Researcher: This site mixes a largely nonpolar helical face with scattered acidic and basic side chains, so a binder has to cover greasy surface while accommodating both kinds of charge. The target is a stress responsive A/B barrel domain from Bacteroidia, and the binder is a 94-residue minibinder.

Target sequence: MIKHLVLFKLKAFATEAAKTAKLNEIKKSLEALPATIKVIKSLEVGINVNPDEDYDIALSVEVETMDDLEIYAKHPDHVACGAILRAVMQSRACVDYLI

Starting binder: GGYSPADELRDDMIIYMLAAMLRRLGRLMDQERYEEAAELANRAYELADMYLERARRRGAPEYYRDALEYIQEVLAYAGKRAEALERAQRAQQQ

Modeller: All structures and binding effects here are computed estimates, untested by experiment. The binder meets the target through its first and third helices. Each mutation is made in the current lead, initially the starting binder.

Researcher: Does the p.Arg27Val variant enhance binding?

Modeller: No, predicted binding drops sharply. Arg27, in the first helix, forms a salt bridge with target Asp77. Valine cannot supply that charge, and no reliable bound arrangement emerges.

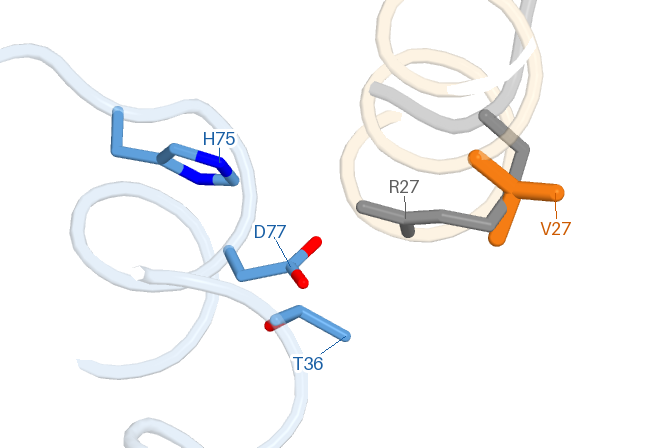
Binder p.Arg27Val near target Thr36, His75 and Asp77, with the old side chain gray, the new one orange and target residues blue. In every panel, a dashed line is a polar contact in that particular model; a bond that most other predictions lack is treated as absent in the text.

Researcher: Determine whether p.Ile71Glu retains, exceeds or falls short of the current lead's binding.

Modeller: It is predicted to fall far short. Ile71, in the third helix, rests against target Ala83. With glutamate the binder has no dependable placement, probably because burying a charge against a methyl group is costly.

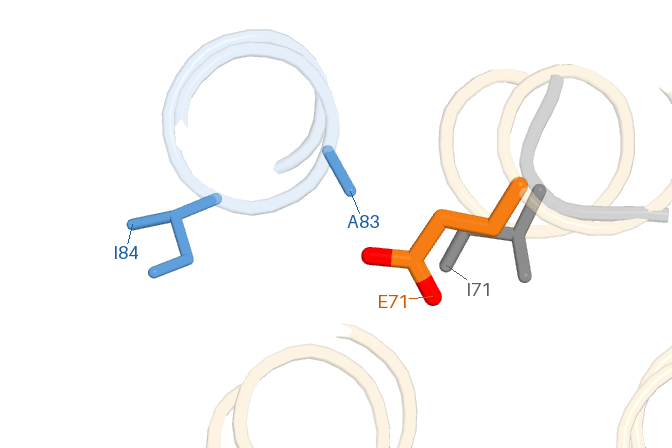
Binder p.Ile71Glu, overlaid on the current lead's pose, near target Ala83 and Ile84.

Researcher: What is the expected outcome of p.Leu9Ala?

Modeller: Probably improved binding, and this becomes the current lead. Neither residue at this first-helix position keeps a contact with the target, and binder Tyr16 stops packing against target Glu25. The contacts do not explain the gain.

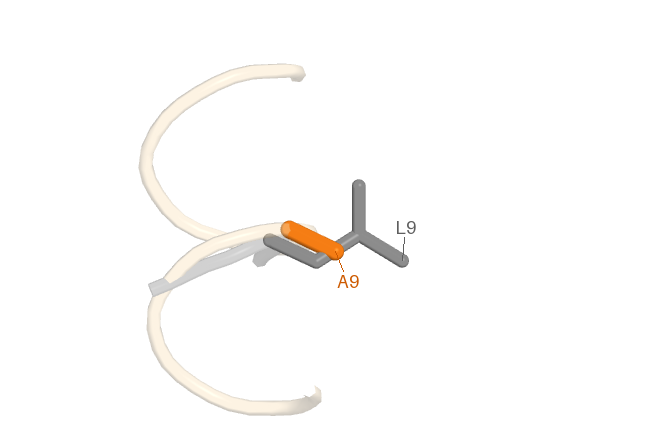
Binder p.Leu9Ala, with no target residue close enough to draw.

Researcher: Does p.Ala78Met strengthen binding?

Modeller: No, modelled binding is much weaker. Ala78, in the third helix, has no steady partner, whereas methionine reaches target Pro76. Binder Tyr16 and Tyr63 gain contacts too, but the salt bridge from binder Asp12 to target Lys22 disappears. Extra contact need not mean a better fit.

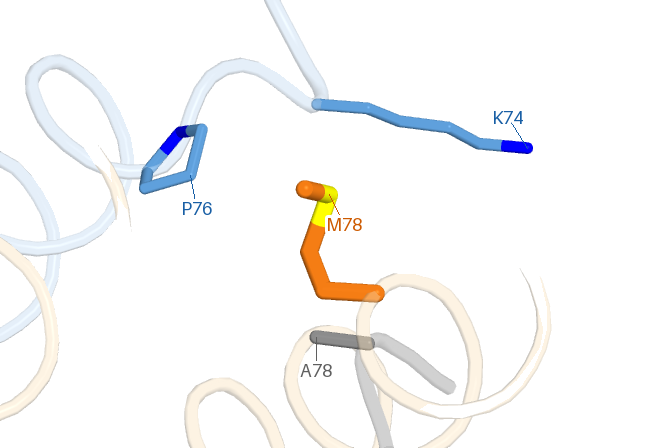
Binder p.Ala78Met near target Lys74 and Pro76.

Researcher: How does p.Tyr70Glu compare with the current lead?

Modeller: It falls far short in the prediction. The third-helix Tyr70 lies across target Val79, Gly82, Ala83 and Arg86. Glutamate keeps Val79 and forms a salt bridge with Arg86, but leaves Gly82 and Ala83. Packing shifts elsewhere, and binder Asp12 and Arg27 lose their salt bridges. A new ion pair seems poor compensation for the ring.

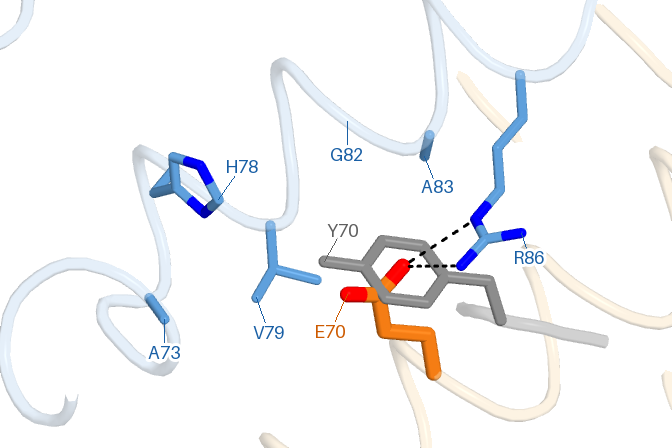
Binder p.Tyr70Glu near target Val79, Gly82, Ala83 and Arg86.

Researcher: What should we expect from p.Arg23Glu?

Modeller: Probably greatly diminished binding. Arg23, in the first helix, leans on target Ala80, and the variant yields no credible complex. Glutamate offers a shorter nonpolar stem and may also be repelled by nearby target Asp77.

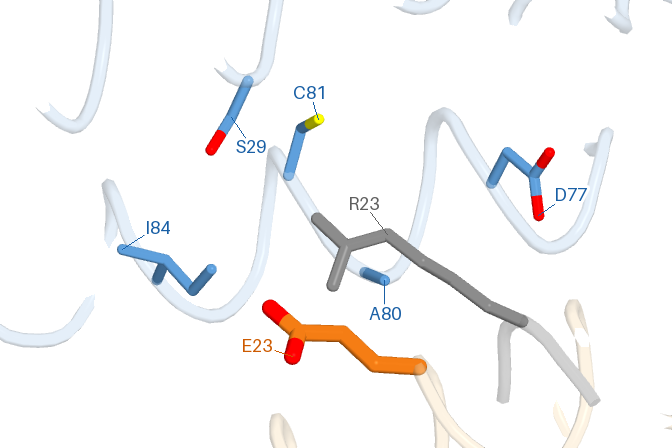
Binder p.Arg23Glu near target Ser29, Asp77 and Ala80.

Researcher: Does p.Ala67Asp enhance binding?

Modeller: No, it is predicted to reduce binding severely. Ala67, in the third helix, nestles against target Arg86 and Ala87. With aspartate the binding position becomes uncertain. Despite the neighbouring arginine, this spot probably has little room for a charged group.

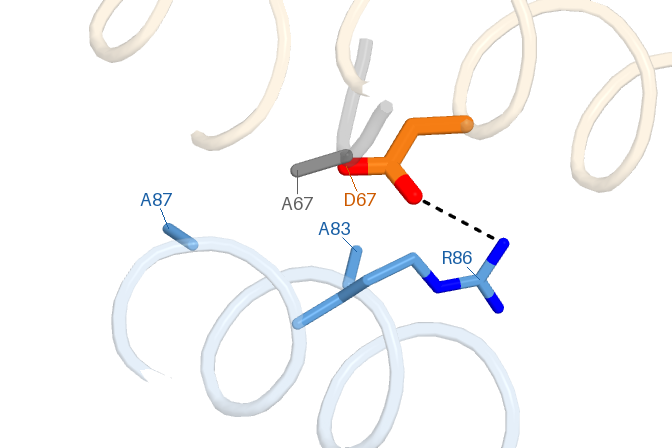
Binder p.Ala67Asp near target Ala83, Arg86 and Ala87.

Researcher: Does p.Tyr70Ile match, exceed or fall short of the current lead?

Modeller: Its computed binding falls far short, with no trustworthy pose to replace tyrosine's fit from target Val79 to Arg86. Taken with the glutamate result, this suggests that being hydrophobic is insufficient. A flat ring suits the shallow surface over target Gly82.

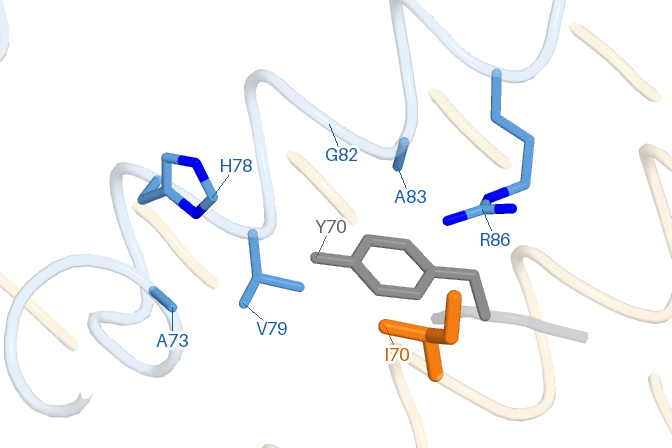
Binder p.Tyr70Ile near target Val79, Gly82, Ala83 and Arg86.

Researcher: What is the expected outcome of p.Tyr16Asn?

Modeller: Probably improved binding, so it joins p.Leu9Ala in the current lead. The first-helix Tyr16 hydrogen-bonds to target Lys22 and Glu25 and touches Ile84. Asparagine keeps only the bond to Glu25. A smaller polar group may fit this charged edge more easily, though the contacts alone do not show why.

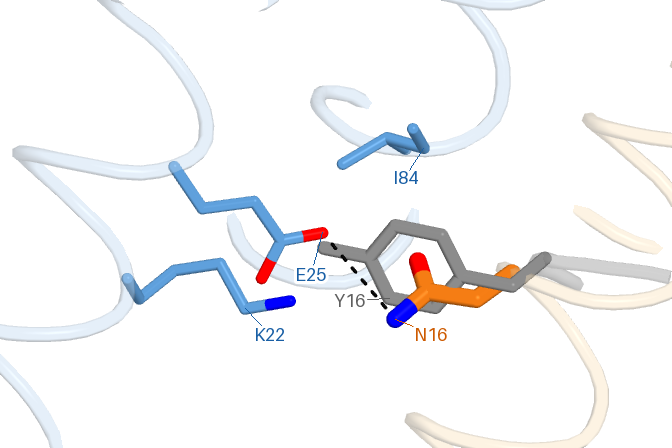
Binder p.Tyr16Asn near target Lys22, Glu25 and Ile84.

Researcher: Does p.Ala78Met enhance binding in this new background?

Modeller: No, predicted binding again drops sharply. Methionine reaches target Pro76, which alanine does not, and this time the other contacts hold. The lost salt bridge therefore cannot explain both results. The added bulk may simply be hard to accommodate.

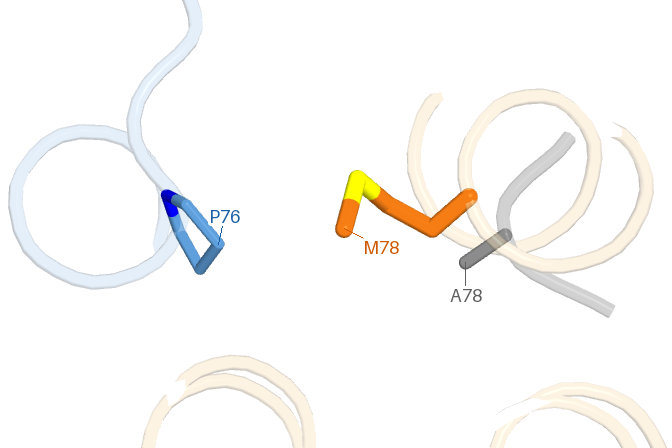
Binder p.Ala78Met near target Pro76.

Researcher: Where does p.Val74Asn stand against the current lead?

Modeller: It is predicted to exceed it and is carried forward. Both side chains at this third-helix position touch target Val79. Elsewhere, binder Ile15 gains packing with target Ala83, binder Leu25 with target Pro76, and binder Arg27 with target Thr36. Binder Asp12 also no longer crowds the like-charged target Glu25. The benefit may come from the whole binder seating better.

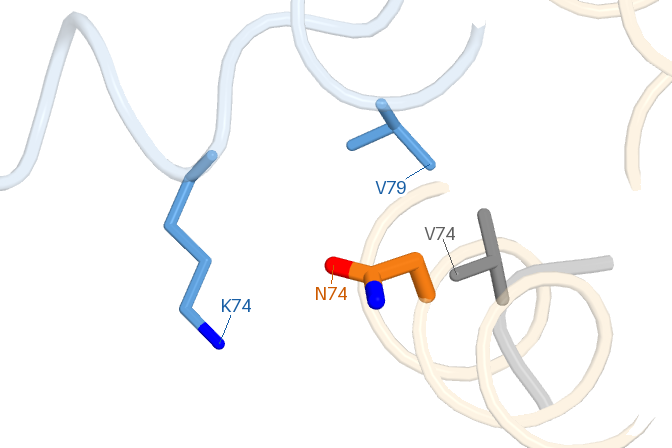
Binder p.Val74Asn near target Lys74 and Val79.

Researcher: What is the likely outcome of p.Arg27Gln?

Modeller: Probably diminished binding. Arginine now packs against target Thr36 as well as pairing with Asp77, and glutamine holds neither. As with valine, the loss points to a need for reach and positive charge.

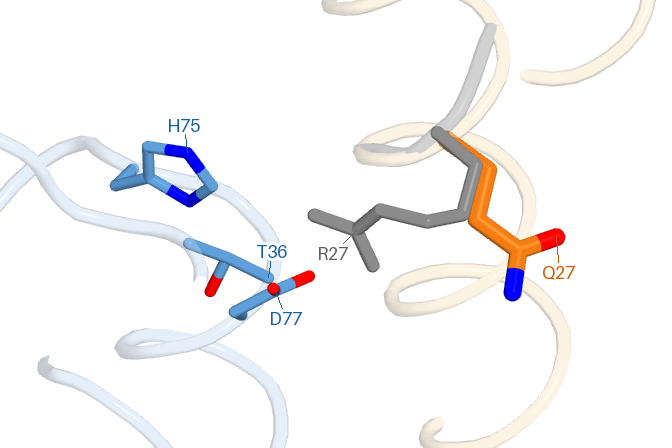
Binder p.Arg27Gln near target Thr36, His75 and Asp77.

Researcher: Does p.Tyr77Trp enhance binding?

Modeller: No, predicted binding is essentially unaltered, so the current lead stays. Either ring at this third-helix position lies against target Lys74, and the larger one finds no new partner.

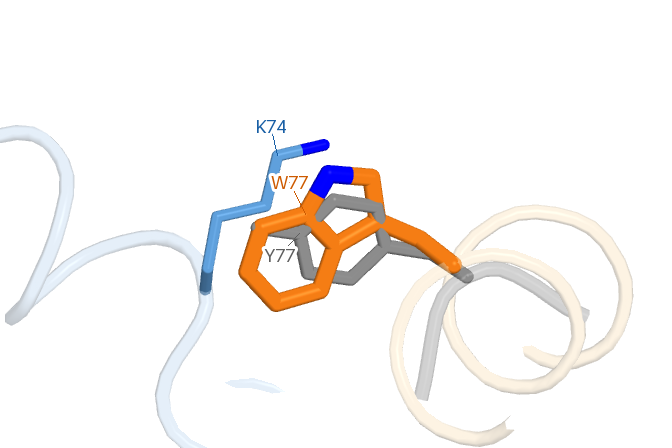
Binder p.Tyr77Trp near target Lys74.

Researcher: Determine whether p.Asp30Glu retains, exceeds or falls short of the current lead's binding.

Modeller: It roughly retains it in the model and is not adopted. Asp30, in the first helix, only grazes target Thr36 and His75. The longer glutamate approaches target Asp77, but the like charges cost little, perhaps because water screens them at the rim.

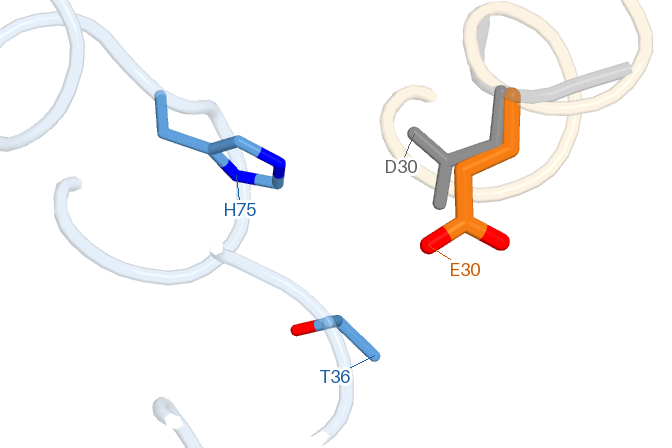
Binder p.Asp30Glu near target Thr36 and His75.

Researcher: What is the expected outcome of p.Asn74Asp?

Modeller: Probably much weaker binding. Aspartate still touches target Val79, while binder Tyr63 gains target Met89 and binder Ile15 loses target Ala87. Since valine and the similarly shaped asparagine both do better, the likely problem is a charge pressed against nonpolar surface.

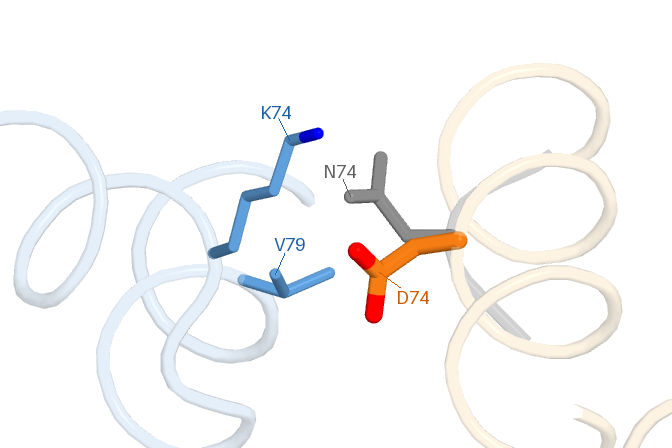
Binder p.Asn74Asp near target Lys74 and Val79.

Researcher: Does p.Asn16Asp improve binding?

Modeller: No, computed binding is about the same, and asparagine stays. In the current lead, Asn16 merely brushes target Glu25 and Ile84. Aspartate puts a like charge near Glu25 without evident penalty, suggesting that the earlier gain owes more to removing tyrosine than to asparagine's hydrogen bond.

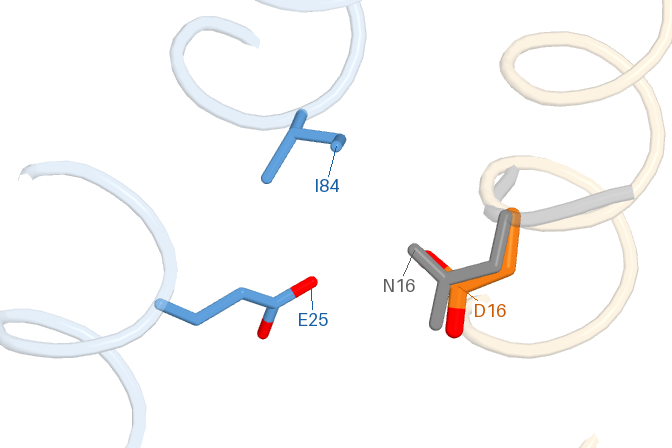
Binder p.Asn16Asp near target Glu25 and Ile84.

Researcher: How does p.Tyr77Phe compare with the current lead?

Modeller: It is predicted to retain about the same binding, so tyrosine remains. Phenylalanine also rests on target Lys74. All three aromatics behave alike, so the hydroxyl appears dispensable.

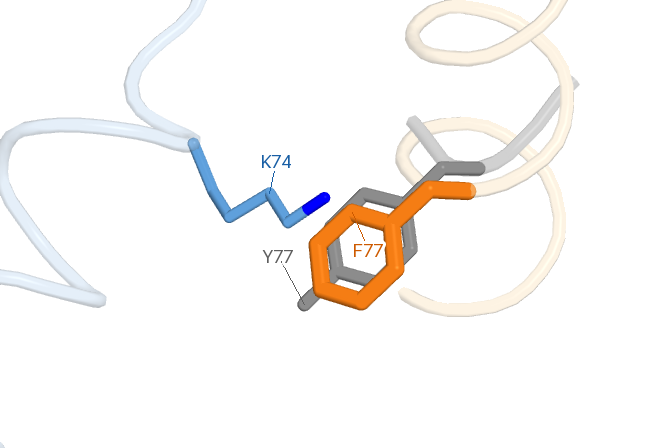
Binder p.Tyr77Phe near target Lys74.

Researcher: What should we expect from p.Arg23Ala?

Modeller: Probably diminished binding. Arg23 now hydrogen-bonds to target Ser29 while covering Ala80. Alanine hardly reaches target Asp77 and Ala80, and binder Arg27 loses its packing with target Thr36. Removing arginine seems costly in itself, and the heavier loss with glutamate suggests that reversing the charge adds to it.

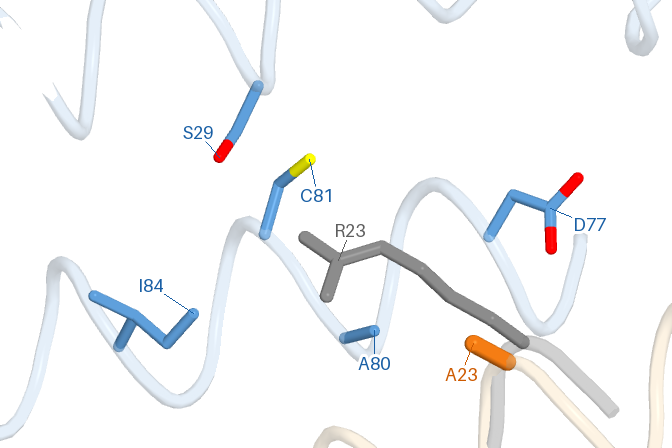
Binder p.Arg23Ala near target Ser29, Asp77 and Ala80.

Researcher: Does p.Ile71Phe enhance binding?

Modeller: No, it reduces predicted binding. Phenylalanine keeps isoleucine's contact with target Ala83, but binder Ile15 loses its own. The ring may crowd that shared patch, so size seems to matter here as well as nonpolar character.

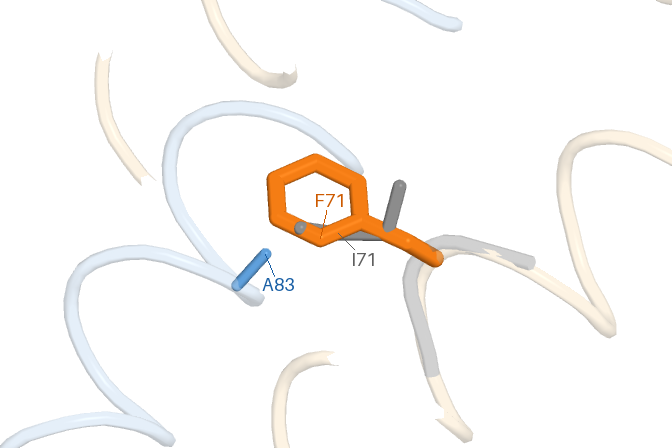
Binder p.Ile71Phe near target Ala83.

Researcher: Which design is best overall?

Modeller: The one carrying p.Leu9Ala, p.Tyr16Asn and p.Val74Asn. It is predicted to bind far better than the starting binder, with a confidently modelled interface.

Final binder: GGYSPADEARDDMIINMLAAMLRRLGRLMDQERYEEAAELANRAYELADMYLERARRRGAPEYYRDALEYIQENLAYAGKRAEALERAQRAQQQ

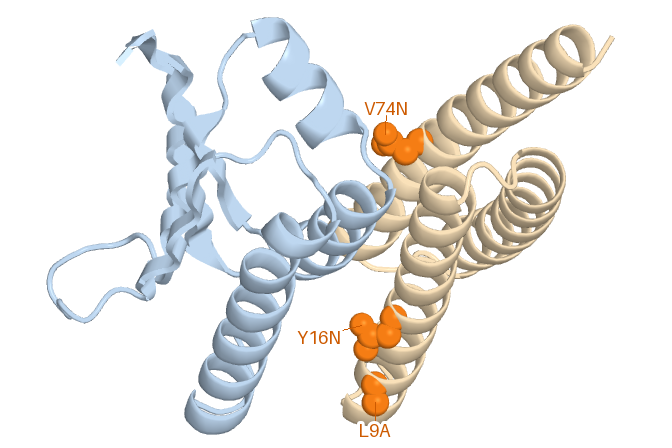
The final complex, with the target pale blue, the binder pale orange and side chains that differ from the start as orange spheres.

Researcher: What does this target want from a binder?

Modeller: The predictions favor close, uncharged packing along the target helix from Pro76 to Ala87. Binder Ile15, Ala19, Leu22, Leu25 and Tyr63 contribute, although none is varied here. The variants support a broad ring at binder position 70, a small residue at 67, a moderately sized aliphatic one at 71, and neutral asparagine at 74.

Around that core, they favor long, positive side chains at binder positions 23 and 27, facing target Ser29, Thr36 and Asp77. Binder Glu8 and Asp12 form further salt bridges with target Lys11 and Lys22. Alanine is preferred to leucine at binder position 9, and a small polar residue to tyrosine at 16. Position 77 accepts any of the aromatics tried, and 30 accepts either acid.

The predictions argue against acids at binder positions 23, 67, 70, 71 and 74, against giving up either arginine or the Tyr70 ring, and against extra bulk at 71 or 78.